# Fitting a nanobody to a helical EF-hand surface

How do you cover exposed hydrophobic side chains without stranding the polar groups between them? That is the problem posed by this site on an EF-hand domain-containing protein from Cyanophyceae, where leucines and prolines lie among hydroxyls, amides and charges. Burying the former is usually favorable, while the latter need partners to replace the water they lose.

Target sequence: MATEQELRSLFDKLDRDQDGKVSLNDIFLSPGLSTIILLETSTNTPQELLAQSNLDKNDSITYEELKKVVKKAGNLT

Starting nanobody (VHH): EVQLVESGGGLVQAGGSLRLFCAASGFTSEIYVDAWLRQAPGKRREWVAYIYDDGETRYADSVRDRFTISRDNAKNTVSLQMNSLKPEDTAIYFCAAIYYEYDEEYGEWGPIMHWGQGTQVTVSS

All structures here are computed, and every effect on binding is a judgment drawn from a structure predictor's assessment of the interface, not a measurement. Numbering runs sequentially along each chain rather than following an antibody scheme. Each design mutates the best binder so far, called the reference, and is compared with it.

## 1. Design with I98T and E108K

I98T with E108K is a large predicted loss for binding. In the starting CDR3, I98 rests against target T35 and L39, and E108 forms a salt bridge with target K57. The mutant cannot be placed on the target reliably, so its contacts are unknown. Threonine offers less hydrophobic surface and lysine could repel K57, so either mutation may be responsible. Both are discarded.

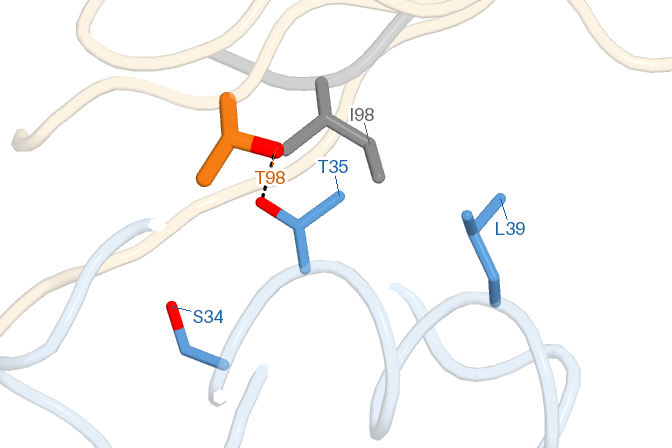
Binder I98T beside target S34, T35 and L39, with the old side chain gray, the new one orange and target residues blue. Only one of the repeated predictions is pictured each time, with dashes for its possible hydrogen bonds; the text counts only contacts that most of the models share.

## 2. Design with I112G and M113Y

Introducing I112G and M113Y into CDR3 sharply decreases predicted affinity. Binder I112 only grazes the target, but M113 lies against target L38, L39 and S42 and shares a backbone hydrogen bond with target N44. No dependable complex emerges for the mutant. A rigid ring may not fit where methionine does, or glycine may loosen the backbone. The start remains the reference.

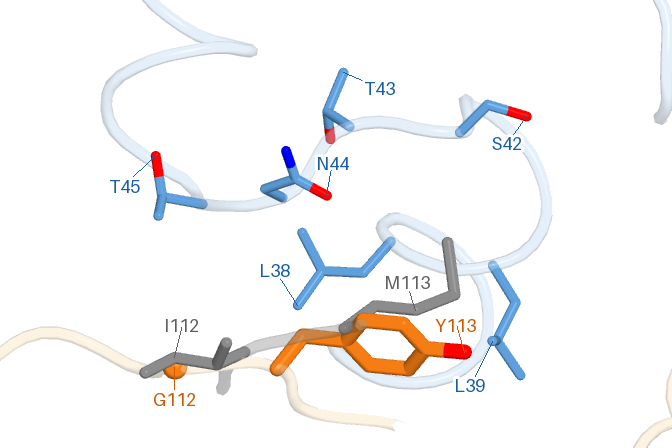
Binder M113Y and I112G near target L38, L39, S42 and N44.

## 3. Design with P111L and I112V

According to the structural model, P111L with I112V increases binding. In CDR3, P111 touches target S34, L38 and P46, whereas leucine reaches target P31 and S34. V112 settles against target T45, which isoleucine only brushed. Better nonpolar fit may outweigh binder Y100 losing its contacts with target P31 and S34, though the credit cannot be divided. Both mutations enter the reference.

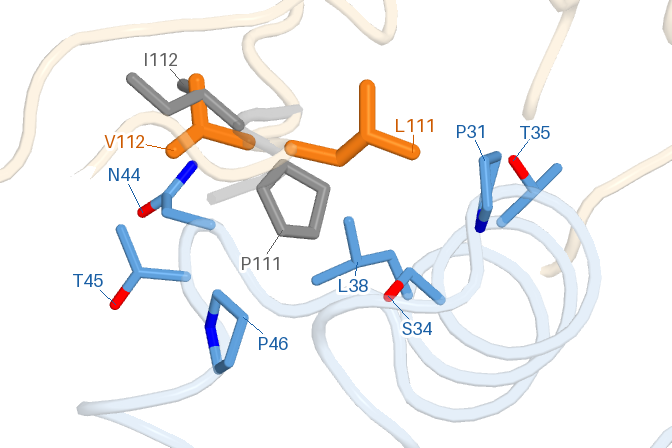
Binder P111L and I112V near target P31, S34, T45 and P46.

## 4. Design with R58H and Y106F

In the R58H, Y106F mutant, predicted binding is preserved. Histidine in CDR2 gives up the salt bridge from R58 to target E6. Phenylalanine in CDR3 keeps tyrosine's contact with target K57 but loses target Q47. Neither lost interaction seems essential here, and the reference stays as it is.

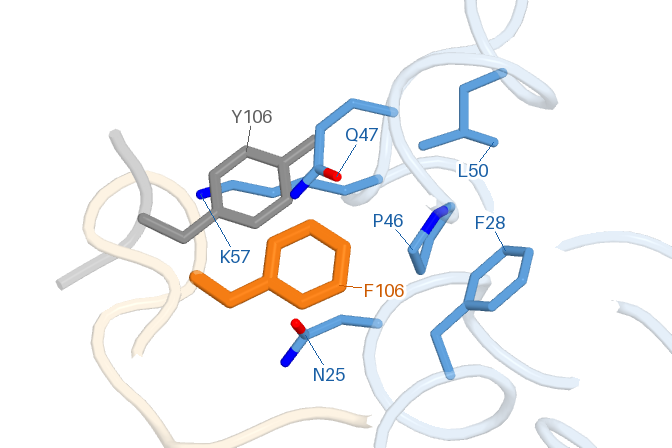
Binder Y106F near target Q47, L50 and K57.

## 5. Design with W109D

W109D is binding-neutral in the prediction. Tryptophan and aspartate alike merely skim target L29, which probably explains why this CDR3 position tolerates such different chemistry. The reference keeps W109.

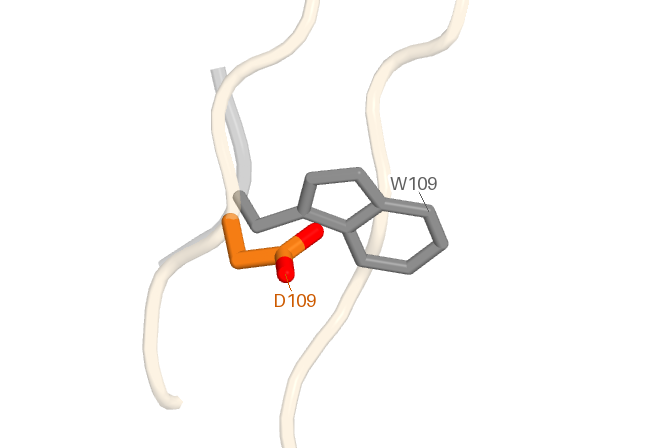
Binder W109D, with no target residue close enough to draw.

## 6. Design with Y32M

Introducing Y32M into CDR1 decreases predicted affinity. Tyrosine lies against target P31, while methionine finds no stable contact. Aromatic faces pair well with proline rings, and a flexible chain seems a poor substitute. The mutation is dropped.

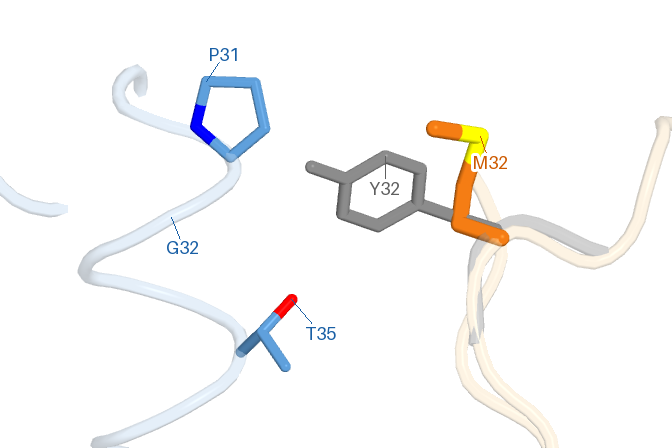
Binder Y32M near target P31, G32 and T35.

## 7. Design with Y32F

According to the model, Y32F leaves binding essentially unaffected. Phenylalanine retains the contact with target P31, suggesting that the ring matters more than its hydroxyl. With no gain, Y32 stays.

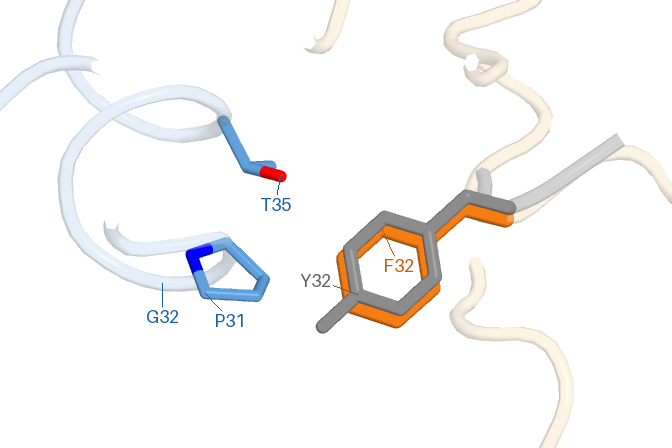
Binder Y32F beside target P31, G32 and T35.

## 8. Design with Y32W

In the Y32W mutant, computed binding is preserved. The indole covers target P31 and adds a hydrogen bond to target T35, which may only repay the cost of displacing water. All three aromatics appear to serve, and the reference is unchanged.

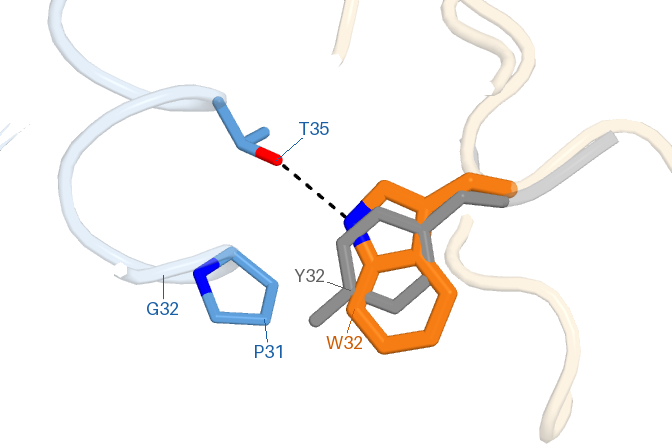
Binder Y32W with target P31, G32 and T35.

## 9. Design with D34M and Y106W

D34M with Y106W is a predicted gain for binding. In CDR3, W106 keeps tyrosine's contacts with target Q47 and K57, extends to target L50, and hydrogen-bonds through its backbone to K57. Binder D103 also settles against target Q47.

The larger ring is a tempting explanation, since neither residue at CDR1 position 34 steadily touches the target. However, M34 could act within the nanobody, and no design separates the two. Both are carried forward.

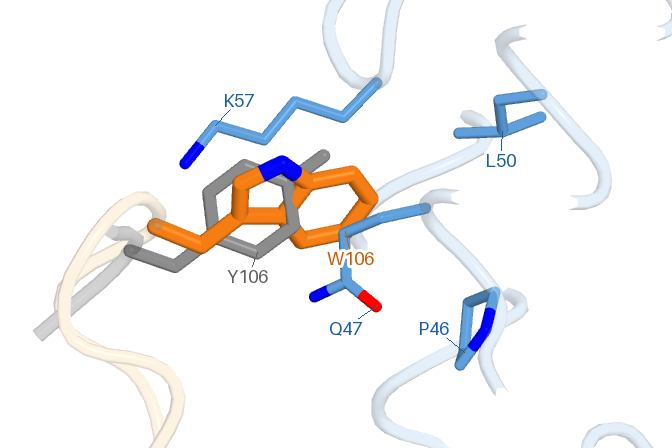
Binder Y106W near target P46, Q47, L50 and K57.

## 10. Design with I98T and L111W

Introducing I98T and L111W greatly decreases predicted affinity. T98 hydrogen-bonds to target T35 but loses isoleucine's contact with target L39. W111 retains target P31 and S34 and reaches target L29, bonding to its backbone, while binder M113 loses target S42.

I98T has now appeared in two severe losses, hinting that L39 needs a hydrophobic partner, although tryptophan's bulk could also hurt. Neither mutation is kept.

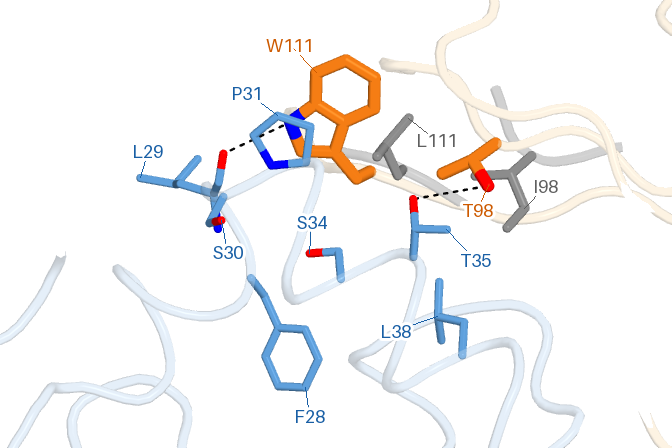
Binder L111W and I98T near target L29, P31, S34 and T35.

## 11. Design with D103S and V112G

The model indicates that D103S with V112G, both in CDR3, decreases binding. Serine preserves aspartate's hydrogen bond to target Q47 but not its packing there. Glycine gives up valine's contact with target T45 and only grazes target L38 and N44. Lost surface or added flexibility could explain the decline, and the reference stands.

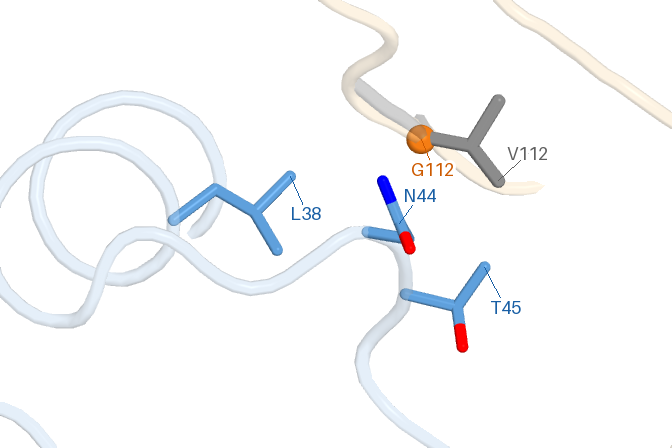
Binder V112G near target L38, N44 and T45.

## 12. Design with E108M and H114P

In the E108M, H114P mutant, predicted binding is diminished. In this reference E108 only brushes target L29, and methionine makes fuller contact. Position 114 hardly meets target N44 either way, but binder W106 loses its backbone hydrogen bond to target K57. Proline may strain CDR3, though the contacts do not settle the cause. Both mutations are dropped.

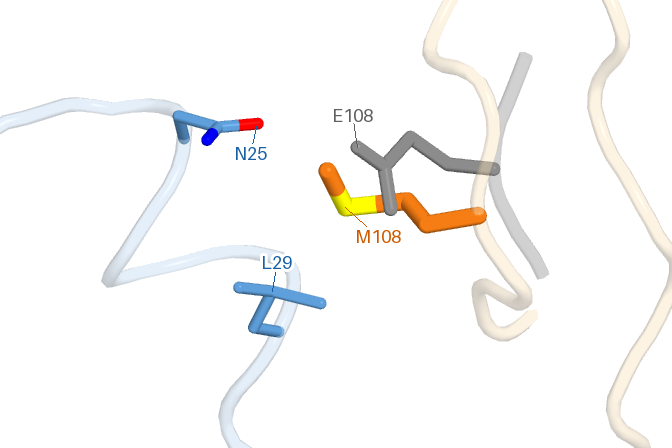
Binder E108M near target N25 and L29.

## 13. Design with Y52L

Y52L is predicted to be binding-neutral. The CDR2 tyrosine leans on target T35, whereas leucine has no lasting contact. That interaction appears dispensable, perhaps because binder I98 also covers T35. The reference retains Y52.

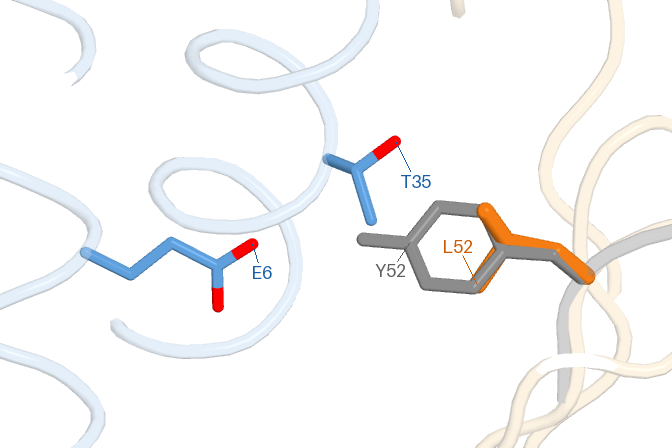
Binder Y52L near target E6 and T35.

## 14. Design with L111Y and V112L

Introducing L111Y and V112L into CDR3 lowers predicted affinity. Y111 adds target L29 and S30 to leucine's contacts, and L112 still meets target T45. Binder D103, however, loses its hydrogen bond and packing with target Q47. The extra bulk may shift the loop, so wider local contact need not mean better fit. Neither mutation is adopted.

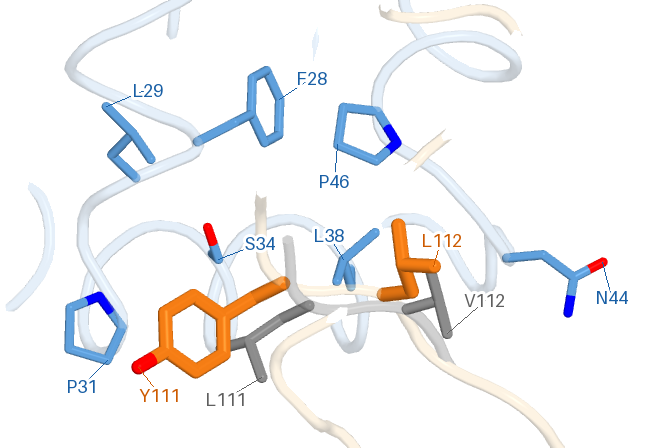
Binder L111Y and V112L near target L29, P31, S34 and N44.

## 15. Design with E30P

According to the model, E30P leaves binding about the same. Neither residue at this CDR1 position engages the target consistently. Binder E108 gains contact with target L29 without evident benefit, and the reference keeps E30.

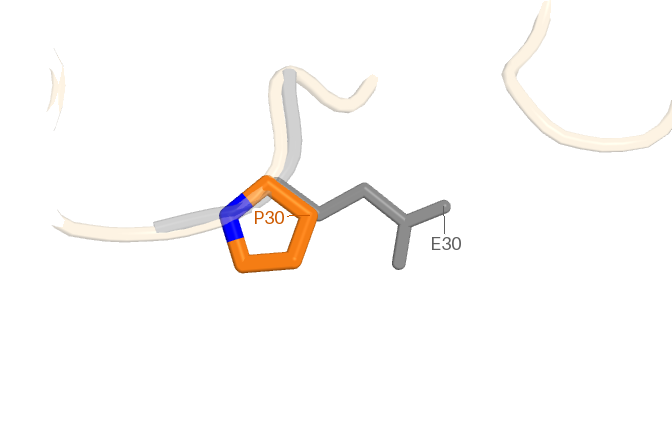
Binder E30P, with no target residue near enough to show.

## 16. Design with G110L

In the G110L mutant, predicted binding is enhanced. Glycine makes no stable target contact, while leucine reaches from CDR3 onto target P46. Binder E105 gains a hydrogen bond to target Q47 and binder E108 meets target L29, although binder W106 loses its backbone bond to target K57. Covering the nonpolar proline ring plausibly drives the gain, perhaps helped by a less flexible loop. G110L is kept.

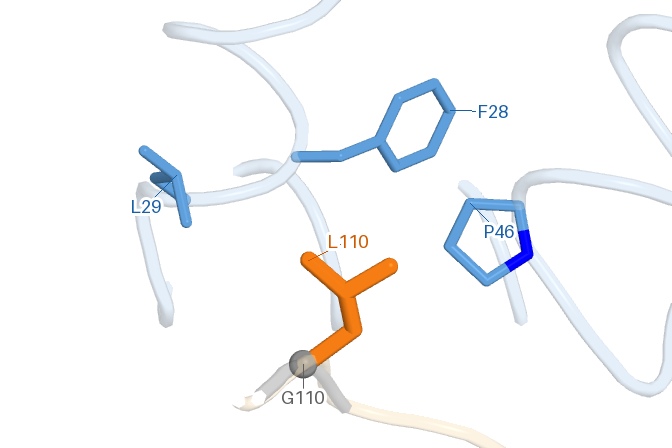
Binder G110L near target F28, L29 and P46.

## What this target wants from a binder

Design 16 is the best overall. It carries D34M, Y106W, G110L, P111L and I112V, and its predicted binding is far better than the start's, with a confidently modelled interface.

Final sequence: EVQLVESGGGLVQAGGSLRLFCAASGFTSEIYVMAWLRQAPGKRREWVAYIYDDGETRYADSVRDRFTISRDNAKNTVSLQMNSLKPEDTAIYFCAAIYYEYDEEWGEWLLVMHWGQGTQVTVSS

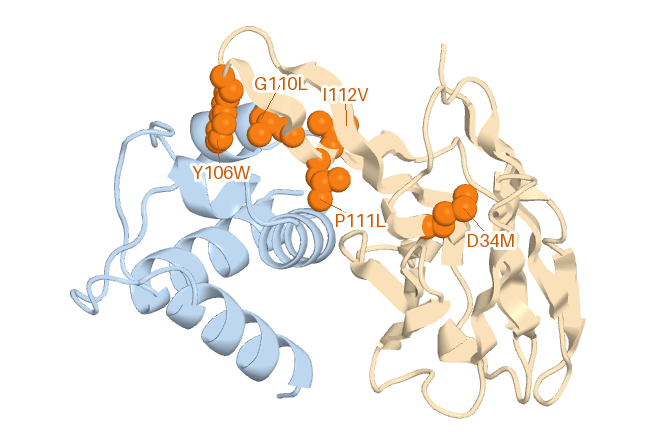
The final complex, with the target pale blue, the binder pale orange and side chains that differ from the start as orange spheres.

The predictions favor a CDR3 that lays well-sized hydrophobic side chains across the site. Binder L110 on target P46 is the one gain isolated by a single mutation. Paired mutations support binder I98 against target T35 and L39, binder W106 along target Q47, L50 and K57, binder L111 on target P31 and S34, and binder V112 on target T45. They also favor keeping the flexible M113 beside target L38 and L39, with its backbone bonded to target N44.

Outside CDR3, the predictions favor an aromatic ring at binder position 32 for target P31. Framework residues R44, R45, W47 and W115 also line the interface, mainly along target L39 to N44, but remain untested. Binder positions 30, 52, 58 and 109 tolerate the replacements tried.

The predictions argue against losing the ring at binder position 32. Less certainly, because the mutations come in pairs, they disfavor threonine at 98, lysine at 108, aromatics at 111 or 113, glycine at 112 and proline at 114. An added hydrogen bond or a broader contact is not enough by itself to improve predicted binding.